# Designing a minibinder for a NUDIX domain-containing protein

Target, a NUDIX domain-containing protein: MAELAPRARVVIVERDRVALIRRVRDGHTYYLFPGGGVEAGETPEAAARREALEELGVEVELGPIVHEESFGGTHFLYYDAWIVGGAFGTGSWPDHAVLSARERERSGTHEPVWVPLADLRGRDVRPPALAALLSPR

Starting binder: MPKRYRVTVEFNGTSEDEDLRREKRSQADYVEDLAEEIIEGSDVSSEEAAEITAQIAREFGLEGLVTIRVEEV

Backbone model:
């Protein structure tokens, strides 16, 4: 198996809230940190900025990596980040126009949301280790 | 020419422990999200996509509890 480029995510905390993507699928809800794959010729940092704009509608500056993990031989890097432009909630998820109704239902929702840090323990946030780090004492 | 794929990971577990089933189903959906993210940015075959997805599922303890499908787009 060829080694794959790392994936990049952002951790944006403002006013005791964190920016997440709410997924509602098959009758249950979970939350992901925004981000995605690194494209050819792109650094992980560039991918993190691009994904924040695409998924959240915001321009970000990046800080250090605050969490990382690996799955399927691929590293996932979580960058501290803060918003410097754009308008939260104006991003878009990839076009589903060619999907069947069943495929769209299966894919579910990808809604950008602000979640209070105090609420993270009561929500299904992935990865849970990072959610625990962000949760108040 | 890179091909694009859709990956589906469907949880089939039947545990009577509702909290455990809910957790495993959420994990299966997260595995699907991770696999989709990895595969979309990669020049992999459909067989490699299935193997990557299966590897992630195993890492979450879902071997034997999910059905994995890979379809060209």
């Amino acid at each position: 198996m060829a080694e794959l480029a790392p994936r990049a995510r952002v951790v944006i905390v403002e006013r005791d809230r964190v920016a997440l993507i709410r997924r509602v699928r098959d009758g249950h809800t979970y939350y992901l940190f925004p981000g995605g794959g690194v494209e050819a010729g792109e650094t992980p940092e560039a991918a993190a900025r691009r994904e924040a704009l695409e998924e959240l509608g915001v321009e970000v500056e990046l800080g250090p990596i605050v969490h990382e993990e690996s799955f399927g031989g691929t590293h996932f890097l979580y960058y501290d980040a803060w918003i410097v432009g754009g308008a939260f909630g104006t991003g878009s998820w990839p076009d589903h126009a060619v999907l069947s109704a069943r495929e769209r239902e299966r894919s579910g929702t990808h809604e950008p949301v602000w979640v209070p840090l105090a609420d993270l323990r009561g929500r299904d946030v992935r990865p849970p280790a990072l959610a625990a780090l962000l949760s108040p004492r | 020419m890179p091909k694009r794929y859709r990956v589906t990971v469907e949880f089939n577990g039947t545990s009577e422990d509702e909290d455990l089933r809910r957790e495993k189903r959420s994990q299966a959906d997260y595995v699907e999200d991770l696999a989709e993210e990895i595969i979309e940015g990669s020049d992999v075959s459909s067989e490699e996509a299935a193997e990557i997805t299966a590897q992630i599922a195993r890492e979450f303890g879902l071997e034997g509890l999910v059905t994995i499908r890979v379809e060209e787009v």

All structures and binding outcomes here come from computation, not experiment.

## The first helix and its neighbors

The binder's Glu23 pairs with target Arg126, while its Gly41 and Glu51 only graze the target. What happens with aspartate in place of both Glu23 and Gly41, and isoleucine in place of Glu51?

Result: The variant ranks lower than the start, which remains the working design. Ile51 rests against target Met1, but the salt bridge at position 23 disappears, probably because aspartate is shorter.

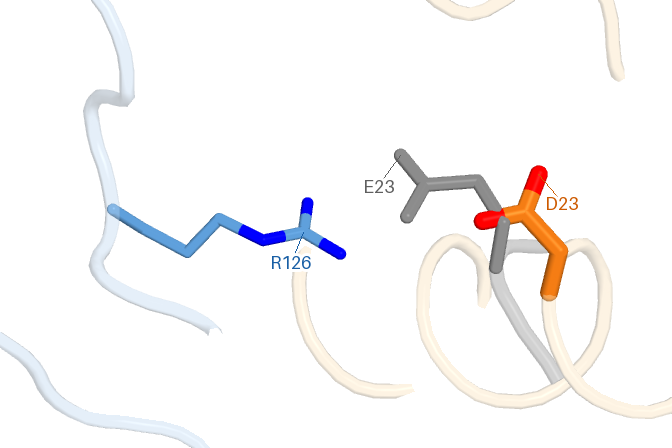
Aspartate in place of Glu23 near target Arg126, with the old side chain gray, the new orange and the target blue. These views use one predicted model apiece and draw its polar contacts as dashes; a bond that most other predictions lack is treated as absent in the text.

Binder Gln27 skims target Arg126, Ser42 hydrogen-bonds to target Arg7, and Ile56 lies against target Phe71 and Gly72. What about phenylalanine in place of Gln27 and Ile56, with glycine in place of Ser42?

Result: This scores far below the working design, with no reliable binding geometry. The ring at 56 may crowd target Phe71.

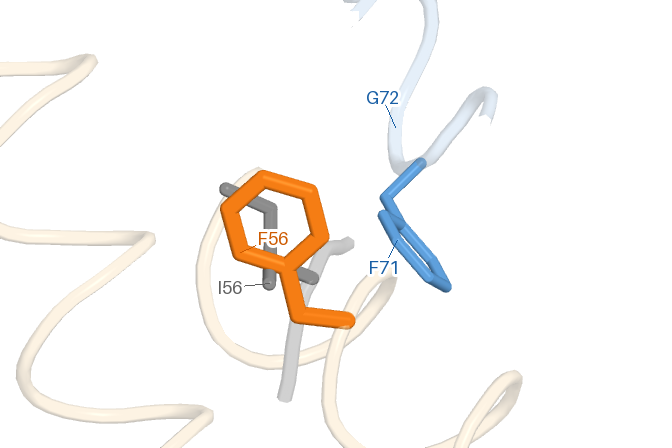
Phenylalanine in place of Ile56, with target Phe71 and Gly72.

Binder Asp33 pairs with target Arg23 and Arg25, Glu48 touches target Met1, and Glu59 hydrogen-bonds to target Gly72. How do glutamate in place of Asp33, arginine in place of Glu48 and aspartate in place of Glu59 fare?

Result: The variant ranks lower. Its placement is too uncertain to show why.

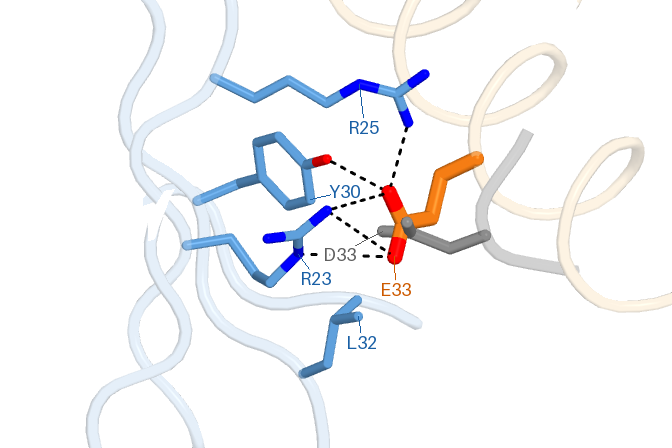
Glutamate in place of Asp33, with target Arg23, Arg25, Tyr30 and Leu32.

Binder Glu23 and Gln27 face target Arg126, and Ile39 grazes target Arg7. What follows from arginine in place of Glu23, methionine in place of Gln27 and threonine in place of Ile39?

Result: By the model, binding is less likely. Position 23 again loses its salt bridge, and binder Asp29 loses one to target Arg25; both losses may contribute.

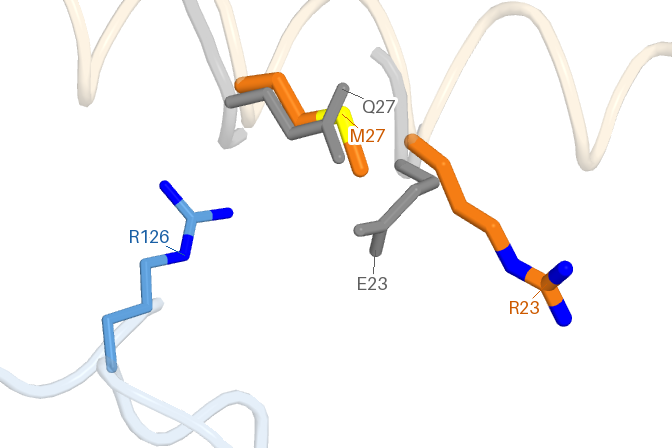
Arginine in place of Glu23 and methionine in place of Gln27, with target Arg126.

Binder Ser26 hydrogen-bonds to target Asp124 and Arg126, and the binder's Tyr30 lies against target Leu32 and Arg126. What about arginine in place of Ser26 and tryptophan in place of Tyr30?

Result: The variant ranks higher and becomes the working design. The binder shifts, Arg26 pairs with target Asp124, and Trp30 spreads across target Phe71, Arg126, Pro127 and Pro128. Binder Glu36 also gains a salt bridge to target Arg25, and Ile38 reaches target Phe71. A broad indole plausibly suits this aromatic, proline-rich patch, though neither mutation can be credited alone.

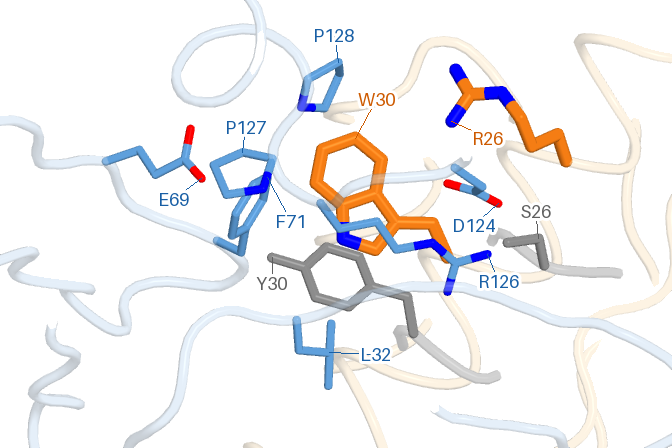
Tryptophan in place of Tyr30 and arginine in place of Ser26, with target Phe71, Asp124, Arg126, Pro127 and Pro128.

## Around target Phe71 and Arg7

Binder Ile38 now nestles among target Leu4, Phe71, Thr74 and Phe76, while Asp43 brushes target Ala2. How does the complex respond to tryptophan in place of Ile38 and leucine in place of Asp43?

Result: It scores far below the working design and has no dependable arrangement. Tryptophan may be too large for this niche.

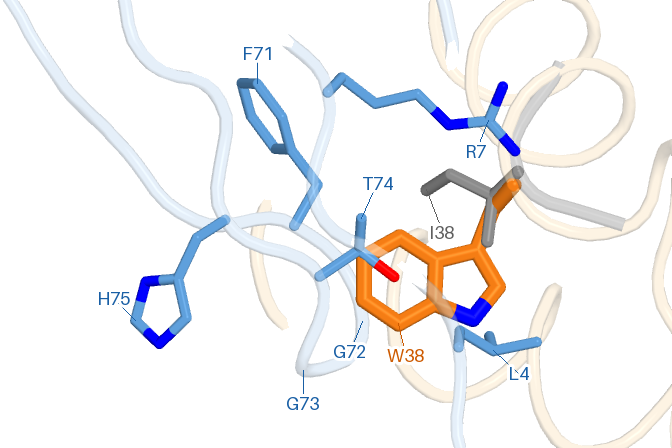
Tryptophan in place of Ile38, overlaid on the earlier pose, with target Leu4, Arg7, Phe71 and Thr74.

Binder Glu32 sits near the similarly charged target Asp26, and Ile56 touches target Phe71 and Gly72. What comes of leucine in place of both?

Result: The variant ranks lower. Leu32 finds no lasting partner. Leu56 keeps the old contacts, but binder Ile38 leaves target Phe71, perhaps because leucine's different branching disturbs the shared packing.

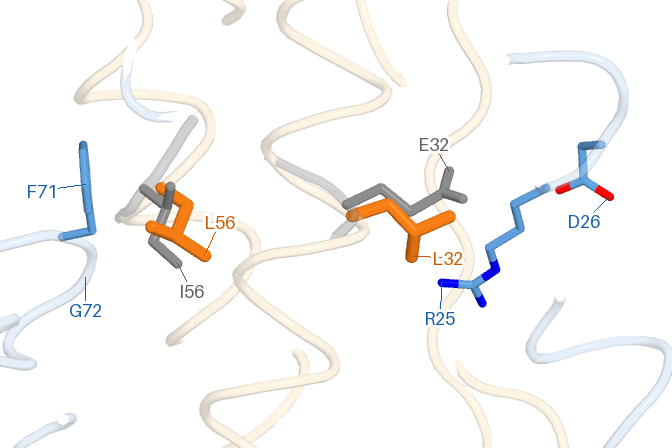
Leucine in place of Ile56 and Glu32, with target Arg25, Asp26, Phe71 and Gly72.

Binder Arg4 grazes target Leu99, Glu40 lies near target Asp95, and Glu59 touches target Phe71 while hydrogen-bonding to the Gly72 backbone. What about leucine in place of all three?

Result: By the model, this is far less likely to bind, and its placement is unclear. Leucine's side chain cannot supply that hydrogen bond, one possible cause.

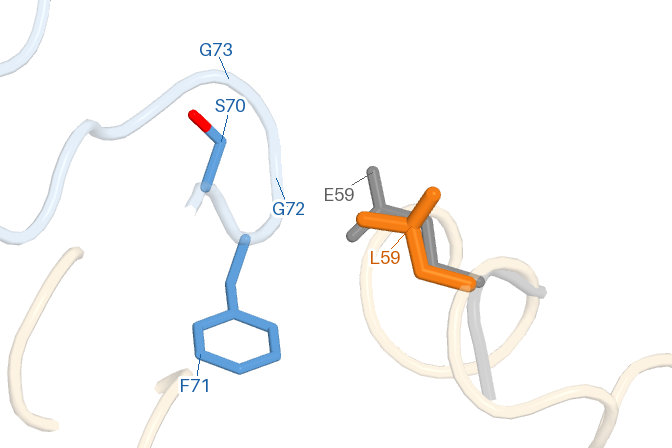
Leucine in place of Glu59, overlaid on the earlier pose, with target Ser70 through Gly73.

Binder Glu37 contacts target Arg7 and pairs with target Arg9, Glu48 skims the target's N-terminus, and Ile56 meets target Phe71. Where do arginine in place of Glu37, lysine in place of Glu48 and leucine in place of Ile56 lead?

Result: The variant ranks far lower, without a trustworthy pose. The two target arginines probably repel a positive residue at 37.

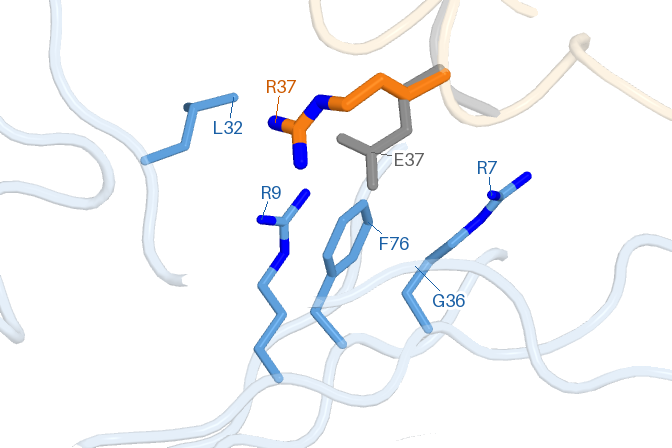
Arginine in place of Glu37, overlaid on the earlier pose, with target Arg7 and Arg9.

Binder Glu36 pairs with target Arg25, Ile38 fills its niche, and Thr53 has no lasting target contact. What happens with aspartate in place of Glu36, alanine in place of Ile38 and phenylalanine in place of Thr53?

Result: This scores far below the working design. Asp36 loses the salt bridge, Ala38 packs against only target Thr74, and Phe53 finds no partner. Binder Trp30 also leaves target Phe71. The shortened side chains likely leave the interface underfilled.

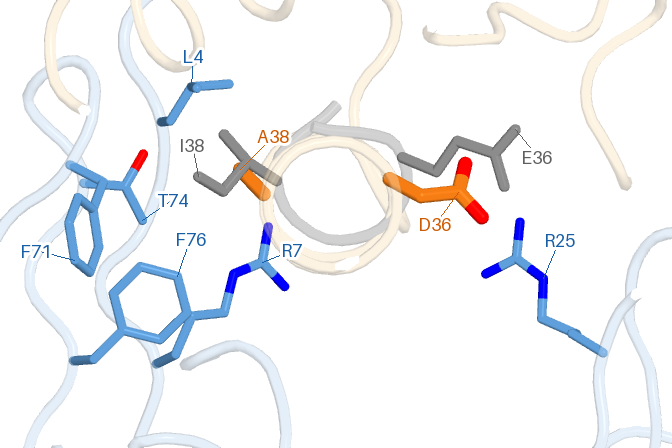
Alanine in place of Ile38 and aspartate in place of Glu36, with target Leu4, Arg25, Phe71, Thr74 and Phe76.

Binder Arg26 pairs with target Asp124, and Glu37 with target Arg9. How do glutamine in place of Arg26 and lysine in place of Glu37 compare?

Result: The model finds binding far less likely and gives no firm geometry. Both charge pairs are removed, and this second setback with a positive residue at 37 suggests that the site prefers an acid.

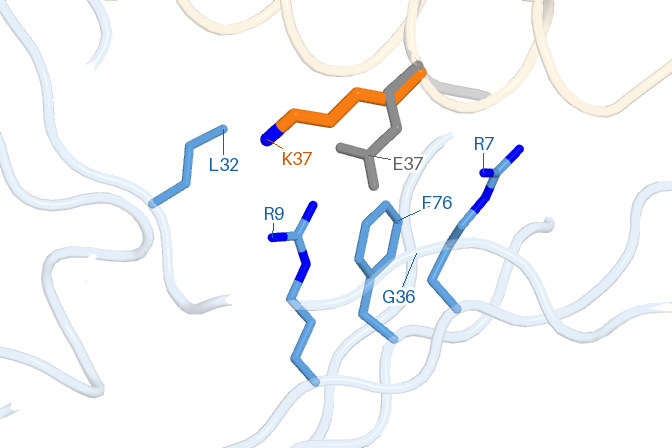
Lysine in place of Glu37, overlaid on the earlier pose, with target Arg7 and Arg9.

## The target's Asp26 loop and the binder's second helix

Binder Asp29 pairs with target Arg126, Glu32 lies near target Asp26, and Ser42 brushes target Leu4. What about arginine in place of Asp29 and Glu32, with alanine in place of Ser42?

Result: The variant scores above the working design, and all three mutations carry forward. Arg29 rests on target His28, while Arg32 pairs with target Asp26, plausibly turning repulsion into attraction despite lying against target Arg25. Binder Asp33 trades target Arg23 for Arg126, and Glu37 gains a salt bridge to target Arg7.

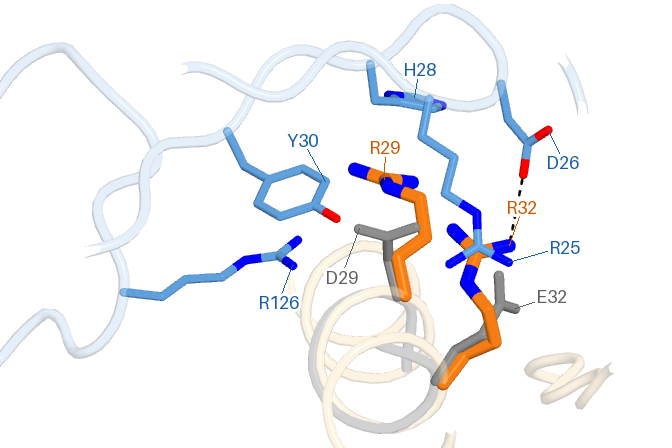
Arginine in place of Glu32 and Asp29, with target Arg25, Asp26, His28 and Arg126.

Binder Arg29 touches target His28, Leu34 lies against target Phe71 and Phe76, and Glu59 holds target Gly72. What follows from leucine in place of Arg29, alanine in place of Leu34 and serine in place of Glu59?

Result: It ranks far lower. Leu29 still meets target His28, but Ala34 hardly reaches target Phe71 and Ser59 loses contact, so those two truncations are the likelier causes.

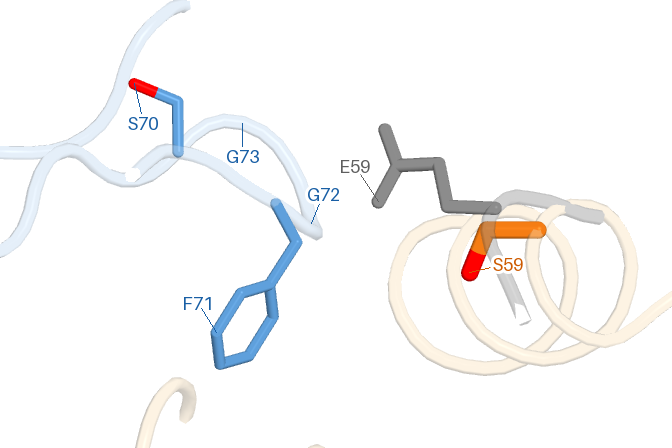
Serine in place of Glu59, with target Ser70 through Gly73.

The binder's own Arg25 has no lasting target partner, its Asp43 grazes target Ala2, and its Phe60 touches target Phe71. What comes of glutamate in place of Arg25, asparagine in place of Asp43 and leucine in place of Phe60?

Result: By the model, this variant is more likely to bind, and it becomes the working design. Leu60 still meets target Phe71, so a ring seems unnecessary. Binder Asp33 loses its hydrogen bond to target Tyr30, and the contacts do not explain the gain.

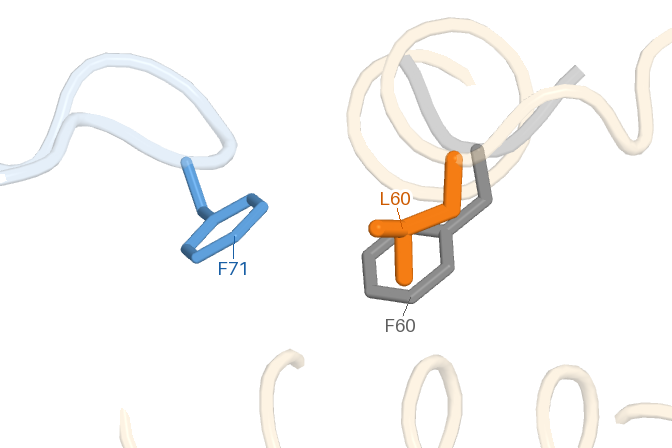
Leucine in place of Phe60, with target Phe71.

## The hydrophobic center and its rim

Binder Arg4 lies near the likewise positive target Arg106, and Ile56 still touches target Phe71 and Gly72. How do glycine in place of Arg4 and leucine in place of Ile56 fare?

Result: The variant scores below the working design. Gly4 makes no lasting contact. Leu56 keeps both partners, yet binder Ile38 again leaves target Phe71, strengthening the suspicion that branching at 56 matters.

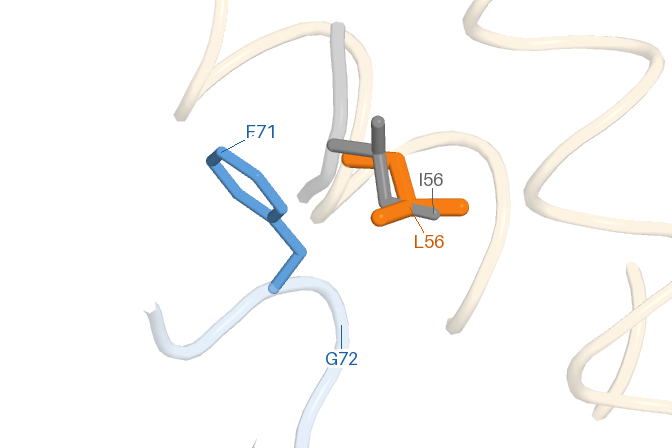
Leucine in place of Ile56, with target Phe71 and Gly72.

Binder Arg26 rests on target Asp124, Glu36 pairs with target Arg25, and Asn43 skims target Ala2. What about methionine in place of Arg26, with aspartate in place of Glu36 and Asn43?

Result: This ranks lower, although all three positions keep their contacts. Binder Arg6 leaves target Arg106, and losing a positive charge beside target Asp124 may also matter.

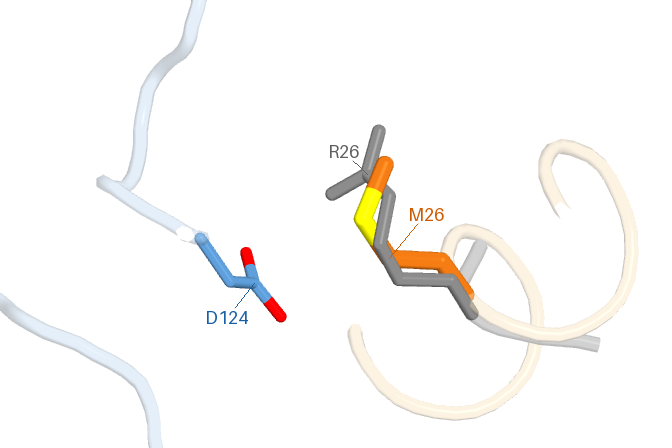
Methionine in place of Arg26, with target Asp124.

Binder Arg29 touches target His28, Trp30 covers the proline patch, and Glu48 meets target Met1. What happens with lysine in place of Arg29, leucine in place of Trp30 and aspartate in place of Glu48?

Result: Binding is far less likely, by the model. Leu30 retains only target Arg126, Lys29 loses its partner, Asp48 merely grazes the target, and binder Leu34 leaves target Phe76. Leucine is probably too small to span the patch.

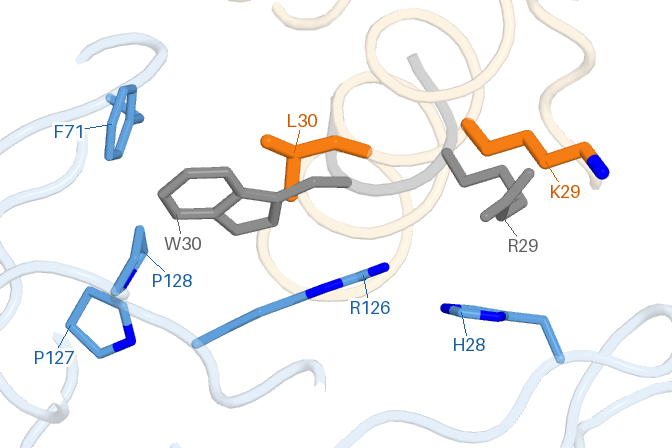
Leucine in place of Trp30 and lysine in place of Arg29, with target His28, Phe71, Arg126, Pro127 and Pro128.

Binder Asp19 and Ile39 have no lasting target contacts, while Arg26 meets target Asp124. Where do alanine in place of Asp19, isoleucine in place of Arg26 and glutamate in place of Ile39 lead?

Result: The variant scores far below the working design. Ile26 scarcely reaches target Asp124, and binder Ile52 leaves target Leu4. Ala19 and Glu39 stay off the interface, though they could affect the binder's fold.

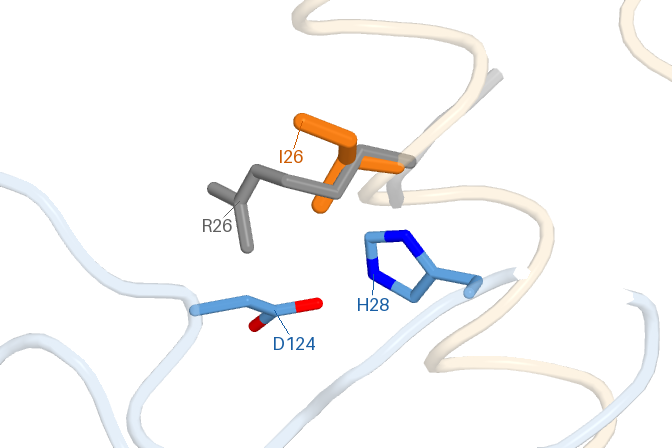
Isoleucine in place of Arg26, with target His28 and Asp124.

Binder Arg4 is near target Arg106, Arg29 touches target His28, and Leu60 meets target Phe71. What about methionine in place of Arg4, lysine in place of Arg29 and aspartate in place of Leu60?

Result: It ranks far lower and cannot be placed reliably. Burying a charge against target Phe71 is a plausible cost.

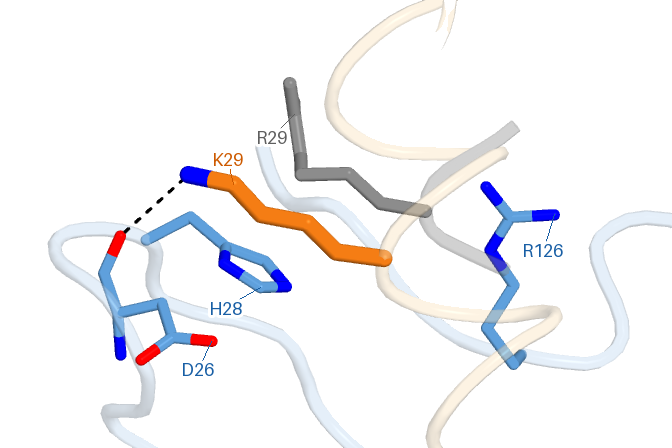
Lysine in place of Arg29, with target Asp26, His28 and Arg126.

## The whole interface

The best design ranks far higher than the start, carrying the new residues Glu25, Arg26, Arg29, Trp30, Arg32, Ala42, Asn43 and Leu60.

Final binder: MPKRYRVTVEFNGTSEDEDLRREKERQARWVRDLAEEIIEGANVSSEEAAEITAQIARELGLEGLVTIRVEEV

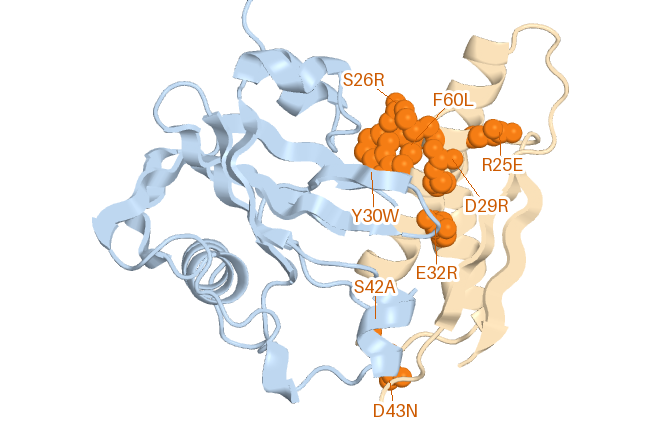
The final complex, with the target pale blue, the binder pale orange and side chains that differ from the start as orange spheres.

The predictions favor a closely fitted hydrophobic cluster around target Phe71: a broad aromatic at binder position 30 that also covers target Pro127 and Pro128, leucine at 34 and 60, and isoleucine at 38 and 56.

Around that center, they favor complementary charges. Binder acids at 33, 36 and 37 meet target Arg25, Arg126, Arg7 and Arg9. Binder arginines at 26, 29 and 32 meet target Asp124, His28 and Asp26, respectively, and binder Glu59 reaches the backbone of target Gly72.

They disfavor positive charge at 37, an acid at 60, smaller side chains at 30, 34 or 38, bulky rings at 38 or 56, leucine at 56, and replacing Arg26 or Glu59. Because the mutations come in groups, each of these preferences remains an inference.